# Edits to a minibinder against acylphosphatase

The target is acylphosphatase from Syntrophotalea carbinolica.

Target sequence: MKPIRVKVKVNGRVQGVGFRHFTYKTAISLELTGWVRNLEDGCVEAVAEGPRQQVEEWLAALKKGPPASKVAGLTIQREIVEGVFERFEVRF

Starting binder sequence: SMEERLQRIAARINRELGPRLRPLGAVSRAEFADGDRIVVRVGSTDRRRPIPQFEFLTEDDFEYYSLETIIDAMAREVAREIRAAQ

Predicted starting complex, target first:
């Protein structure tokens, strides 16, 4: 089964509310690789590679976010799979 | 107070991240900002071989991650950016 890769930018009340940790834990539970980081503009940006079903499940979780968050929107871009990630990481 | 704790953490980042970045040709500065954040900025020391400068924003992350984990992740990212620039 060919994996997919997506880049997502999440806007709303998403920094300082455990969003990066939530994103990381969800990705680990779905065996996805990639990364998540805060952006200076207040958004959270993430990339995930893996099977389509697991990536879609991960995206659905991000739309909800952790309890303290309020997700206003997601911008999702499909990218070419590069296969360079060994794990899912939080970037600081 | 939270502000005093964040100021001490910023000082520790400066003390501990700097030596890890020096062999990579990078320097860093962590500063307390906005009452509840630490901003970490990284730059190149080699004008003939610049590395991407980037900003790390650490907020409530200290409730989820140890300082050592954060510092290690920052150093790993700088190393990755240097390799990508070669």
């Amino acid at each position: 089964m060919k994996p997919i890769r997506v880049k997502v930018k999440v806007n709303g009340r998403v920094q300082g509310v455990g969003f990066r940790h939530f994103t990381y834990k969800t990705a680990i539970s779905l065996e996805l690789t990639g990364w998540v980081r805060n952006l200076e503009d207040g958004c959270v940006e993430a990339v995930a590679e893996g099977p389509r079903q697991q990536v879609e499940e991960w995206l659905a979780a991000l739309k909800k976010g952790p309890p303290a968050s309020k997700v206003a929107g997601l911008t999702i871009q499909r990218e070419i799979v590069e296969g360079v990630f060994e794990r899912f990481e939080v970037r600081f | 107070s939270m502000e005093e704790r964040l100021q001490r953490i910023a000082a520790r980042i400066n003390r501990e991240l700097g030596p890890r970045l020096r062999p990579l040709g990078a320097v860093s500065r962590a500063e307390f900002a906005d009452g509840d954040r630490i901003v970490v900025r990284v730059g190149s020391t080699d004008r003939r071989r610049p590395i991407p400068q980037f900003e790390f924003l650490t907020e409530d992350d200290f409730e989820y991650y140890s300082l050592e984990t954060i510092i290690d992740a920052m150093a790993r990212e700088v190393a990755r950016e240097i390799r990508a620039a070669q």

All structures and binding changes described here are computational predictions, not experimental observations.

## Trial 1: Asp60 to Ile

With Asp60 changed to Ile, the binder is predicted to underperform the reference (the best design so far, here the starting sequence). Asp60, in binder helix 2, rests against target Gly16. The variant has no reliably modelled pose, so its contacts are unknown, but a branched hydrocarbon may suit this exposed loop backbone poorly.

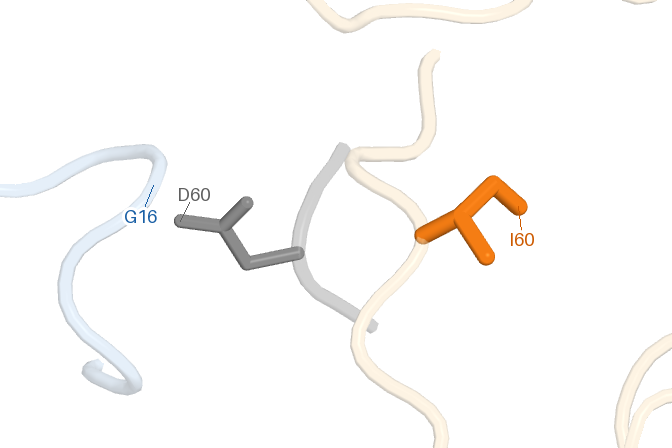
Asp60 to Ile near target Gly16, with the variant overlaid on the earlier pose, the old side chain gray, the new one orange and the target blue. Throughout, dashed lines are the polar contacts of just the one model drawn; only those that persist from model to model count as bonds in the text.

## Trial 2: Arg37 to Glu

The predicted effect of Arg37 to Glu is to weaken the interaction. Binder Arg37, in strand 2, only grazes target Gln15, yet the variant cannot be placed with confidence. So light a contact does not explain the loss, though the charge reversal may contribute.

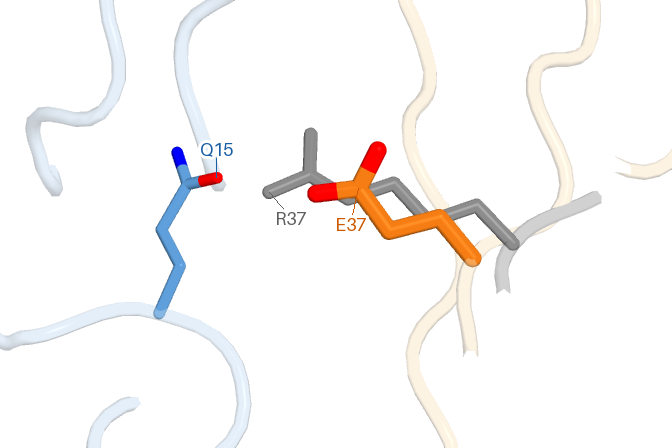
Binder Arg37 to Glu, with target Gln15.

## Trial 3: Leu57 to Val

When Leu57 to Val is assessed, the binder falls below the reference in predicted binding. Leu57, in binder strand 3, has no consistent target contact, and the variant's pose is uncertain. The shorter valine might disturb the binder's own packing.

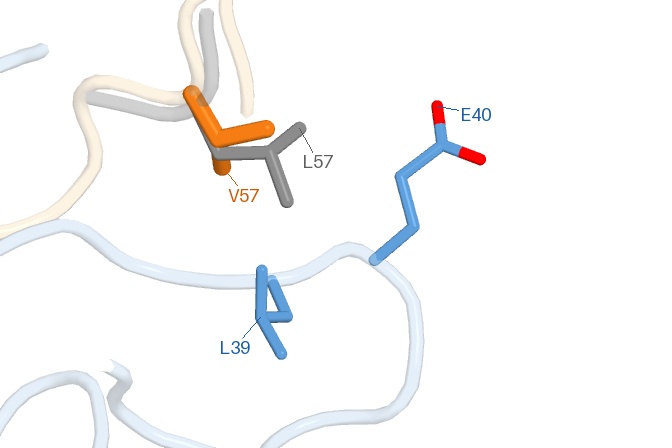
Leu57 to Val, with target Leu39 and Glu40.

## Trial 4: Thr58 to Glu

In the Thr58 to Glu variant, predicted recognition of the target is about equal to that of the reference. Thr58, in a binder loop, brushes target Arg20, whereas glutamate lies against target Gln15 and hydrogen-bonds to the Gly16 backbone. Binder Met74 loses contact with target Phe92, possibly offsetting these gains. The edit is not kept.

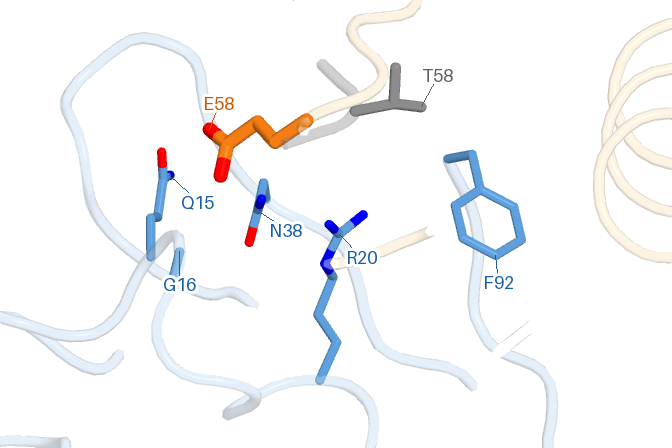
Thr58 to Glu, with target Gln15, Gly16, Arg20, Asn38 and Phe92.

## Trial 5: Glu77 to Arg

Glu77 to Arg yields a binder predicted to grip the target far more firmly than the reference. Glu77, in binder helix 3, forms a salt bridge with target Arg91. Arginine still lies against Arg91, despite their like charges, and adds a hydrogen bond to the target Phe92 backbone.

Elsewhere, binder Arg37 gains hydrogen bonds to target Gln15 and the Glu40 backbone, and binder Arg80 no longer sits near the positive charge of Arg91. These changes plausibly outweigh the lost salt bridge. The variant becomes the reference.

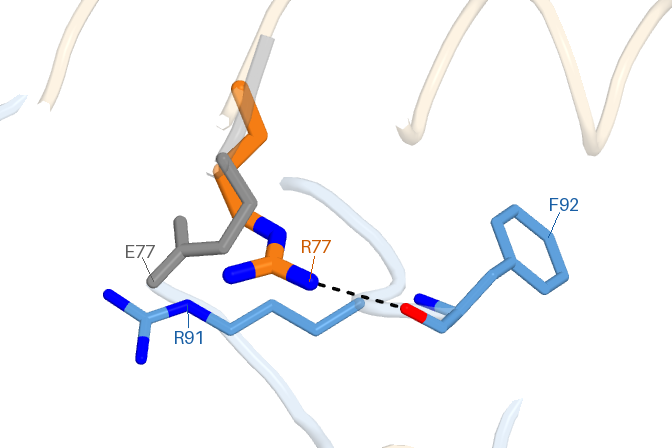
Glu77 to Arg, with target Arg91 and Phe92.

## Trial 6: Pro52 to Ser

With Pro52 to Ser in place, the binder is predicted to outperform the reference by a wide margin. Neither residue makes a lasting target contact from this position in strand 3. Further along the strand, however, binder Glu55 gains a salt bridge with target Arg91, and the binder Phe56 backbone gains a hydrogen bond to target Arg20. Proline restricts the backbone and lacks an amide hydrogen, so replacing it may let the strand settle better. The edit is carried forward.

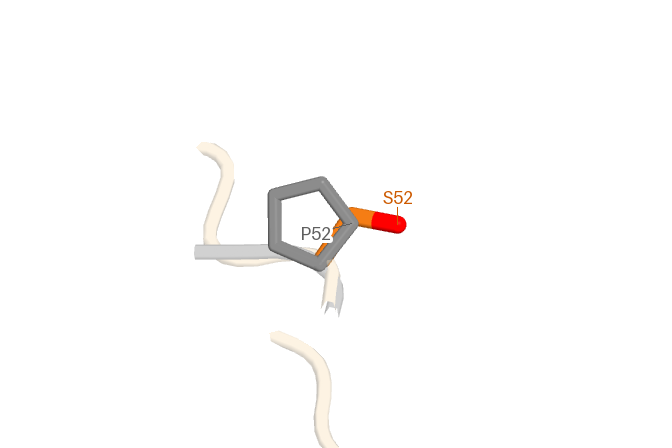
Pro52 to Ser, with no target residue close enough to draw.

## Trial 7: Ile70 to Thr

The computed effect of Ile70 to Thr is to leave the interaction essentially unchanged. Both side chains reach target Phe92 from binder helix 3, suggesting that a smaller, similarly branched residue suffices even with a hydroxyl group. The reference keeps Ile70.

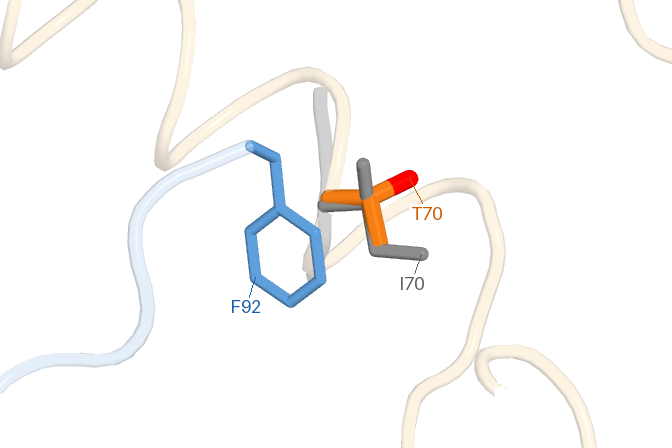
Ile70 to Thr, with target Phe92.

## Trial 8: Ile70 to Phe

Assessed with Ile70 to Phe, the binder is predicted to fall far short of the reference. Isoleucine sits against target Phe92, while the variant gives no dependable pose. Since threonine is tolerated, the likely problem is an aromatic ring too large for the space.

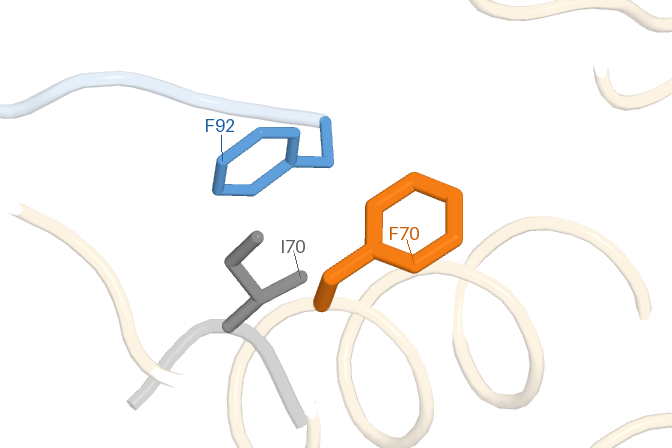
Ile70 to Phe, with target Phe92.

## Trial 9: Asp60 to Trp

In the Asp60 to Trp variant, modelled recognition is much poorer than in the reference. Binder Asp60 now touches target Gly16 and Gly18 and hydrogen-bonds to the Gly18 backbone. Tryptophan spreads over target Gly16, Val17, Gly18 and Ala68 but lacks that bond.

Salt bridges appear from binder Arg41 to target Glu40 and from binder Glu55 to target Arg20, while binder Arg37 loses its bonds to the target Leu39 and Glu40 backbone. Together with the isoleucine result, this suggests that the loop prefers a small hydrogen-bond acceptor to hydrophobic bulk.

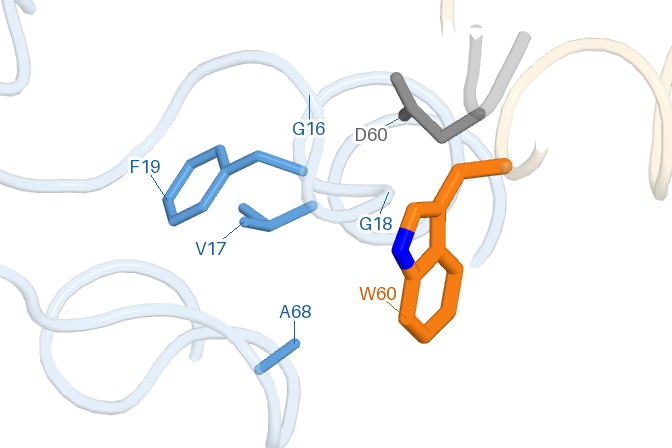
Asp60 to Trp, with target Gly16, Val17, Gly18, Phe19 and Ala68.

## Trial 10: Phe56 to Trp

Phe56 to Trp yields a binder expected to hold the target about as firmly as the reference. Either residue, in binder strand 3, lies against target Asn38, Leu39 and Glu40 and bonds through its backbone to Asn38. The backbone bond to target Arg20 disappears at no evident cost. The site seems to have room for either ring, and Phe56 stays.

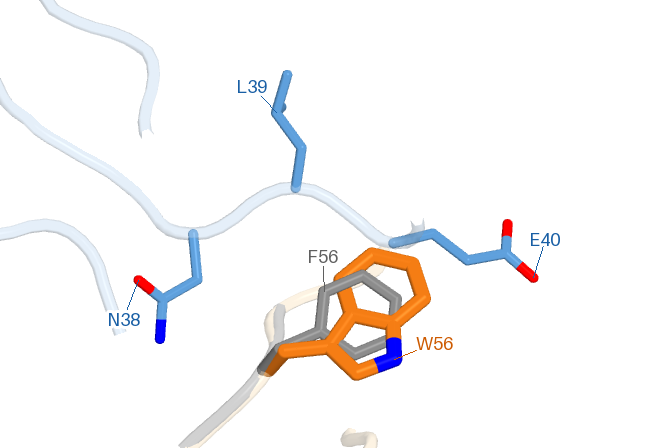
Phe56 to Trp, with target Asn38, Leu39 and Glu40.

## Trial 11: Glu55 to Pro

With Glu55 to Pro in place, the binder is predicted to perform far worse than the reference. Proline preserves this strand 3 position's contact with target Phe92 but loses the salt bridge to target Arg91. Despite some new packing elsewhere, binder Arg37 loses its hydrogen bonds to target Gln15, Leu39 and Glu40, and binder Arg77 approaches the like charge of the target's own Arg37. Proline may distort the strand and so shift its neighbours.

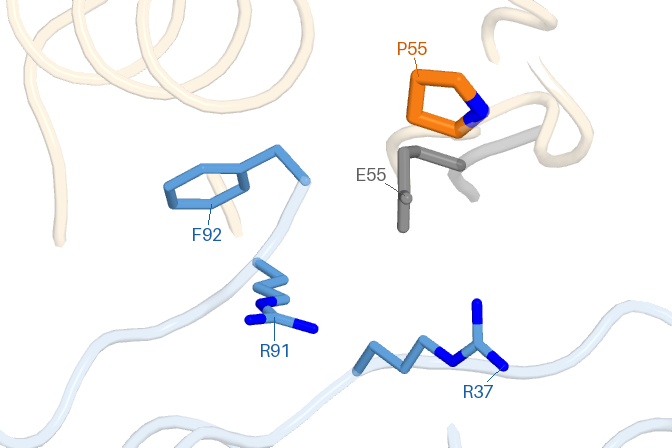
Glu55 to Pro, with target Arg37, Arg91 and Phe92.

## Trial 12: Tyr64 to Glu

The predicted consequence of Tyr64 to Glu is a weaker interaction. Tyr64, in binder helix 2, leans on target His21. Glutamate keeps that contact and adds a hydrogen bond to it, while binder Phe56 loses its backbone bond to target Arg20. An aromatic face may be worth more against this histidine than an extra polar bond.

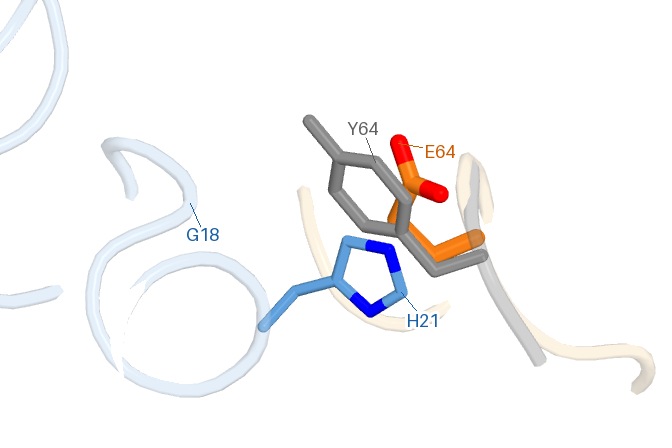
Tyr64 to Glu, with target Gly18 and His21.

## Trial 13: Arg77 to Val

When Arg77 to Val is assessed, predicted binding falls far below that of the reference. Valine still touches target Arg91, but its side chain cannot hydrogen-bond to the Phe92 backbone. Binder Arg76 and Arg80 come near the like charges of target Arg87 and Arg91, respectively, and binder Arg37 releases target Leu39 and Glu40. As with the original glutamate, the missing feature appears to be a long hydrogen-bond donor.

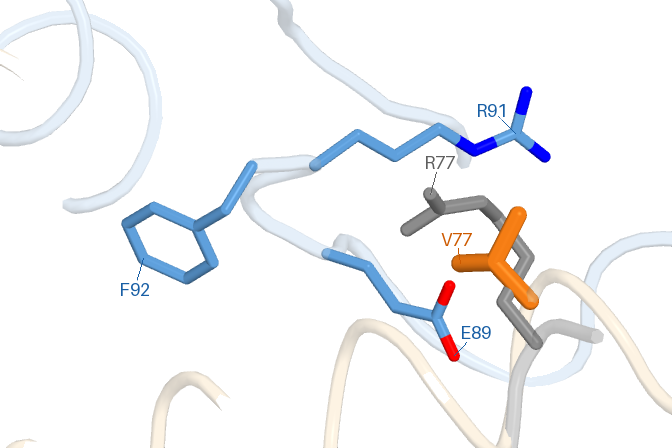
Arg77 to Val, with target Glu89, Arg91 and Phe92.

## Trial 14: Met74 to Glu

In the Met74 to Glu variant, computed recognition is far poorer than in the reference. Met74, in binder helix 3, nestles against target Phe92, which glutamate scarcely reaches. Binder Arg37 again loses its hold on target Leu39 and Glu40. A charge is probably costly in the hydrophobic patch around the Phe92 ring.

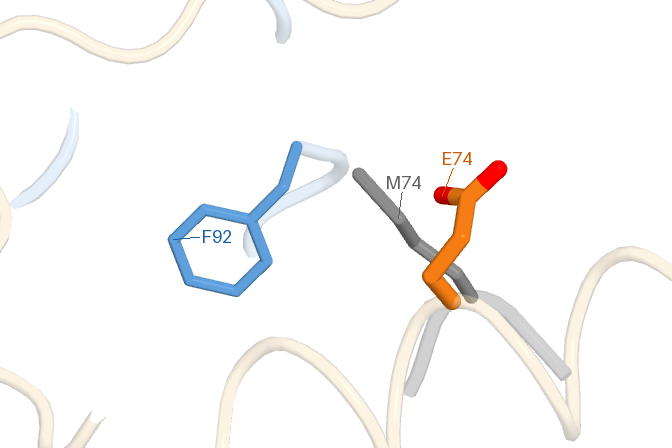
Met74 to Glu, with target Phe92.

## Trial 15: Phe54 to Thr

Phe54 to Thr yields a binder predicted to grip the target more firmly than the reference. Neither residue steadily contacts the target from strand 3. The salt bridge from binder Glu55 to target Arg91 is lost, as is the backbone bond from binder Phe56 to target Arg20, so the contacts do not explain the improvement. The variant becomes the reference.

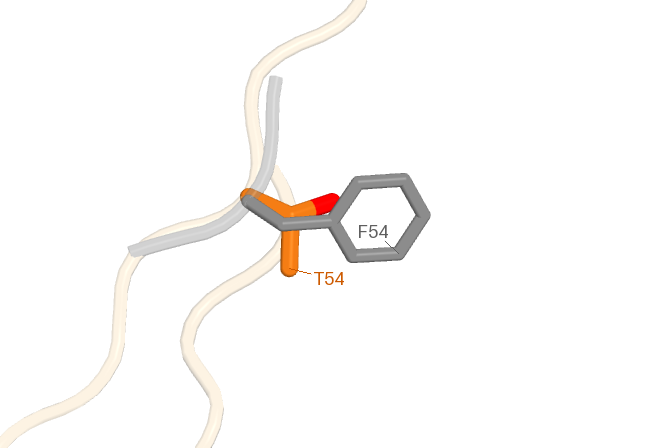
Phe54 to Thr, with no target residue close enough to draw.

## Trial 16: Glu55 to Ile

With Glu55 to Ile in place, the binder is predicted to underperform the reference. Both residues touch target Phe92. Target Arg20 gains a hydrogen bond from binder Thr58 and a salt bridge with binder Asp60, but binder Arg37 loses its bond to the target Leu39 backbone. That loss also accompanies proline at position 55 and may contribute in both cases.

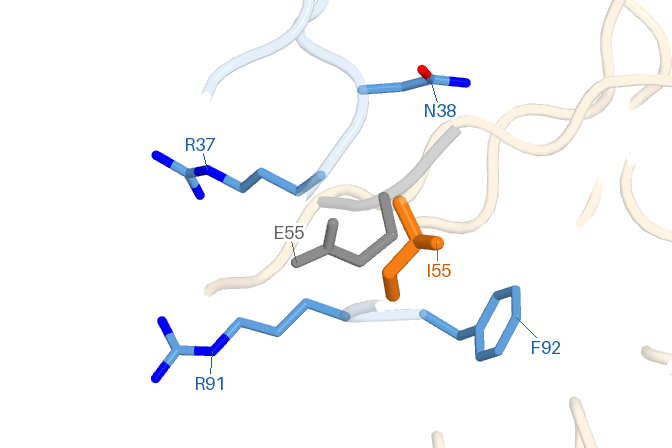
Glu55 to Ile, with target Arg37, Asn38, Arg91 and Phe92.

## Glu77 to Arg, Pro52 to Ser and Phe54 to Thr combined

The best design carries these three edits. It is predicted to bind far better than the starting design, and its interface is modelled with confidence.

Final binder sequence: SMEERLQRIAARINRELGPRLRPLGAVSRAEFADGDRIVVRVGSTDRRRPISQTEFLTEDDFEYYSLETIIDAMARRVAREIRAAQ

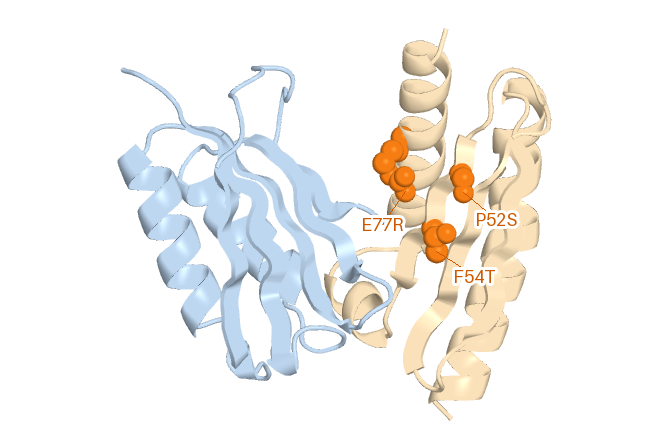
The final complex, with the target pale blue, the binder pale orange and the edited side chains Ser52, Thr54 and Arg77 as orange spheres.

The predictions favor a largely hydrophobic cradle for target Phe92, formed by binder Leu57, Tyr65, Ile70, Ala73 and Met74, with Glu55 alongside. Position 70 accepts isoleucine or threonine. Position 77 does best with arginine, which reaches the Phe92 backbone, while binder Arg80 pairs with target Glu89.

They also favor polar side chains that bond to the target backbone: binder Arg37 to target Leu39 and Glu40, and binder Asp60 to target Gly18. Nearby, binder Asp61 pairs with target Arg20. Aromatic residues suit binder position 56, against target Asn38 to Glu40, and position 64, against target His21. Serine at 52 and threonine at 54 appear to help indirectly.

The predicted liabilities in the binder are proline at 52 or 55, glutamate at 37, 64, 74 or 77, isoleucine at 55, valine at 57 or 77, hydrophobic bulk at 60 and phenylalanine at 70. Added contacts are no guarantee of better predicted binding, particularly when binder Arg37 loses its hold on the target backbone.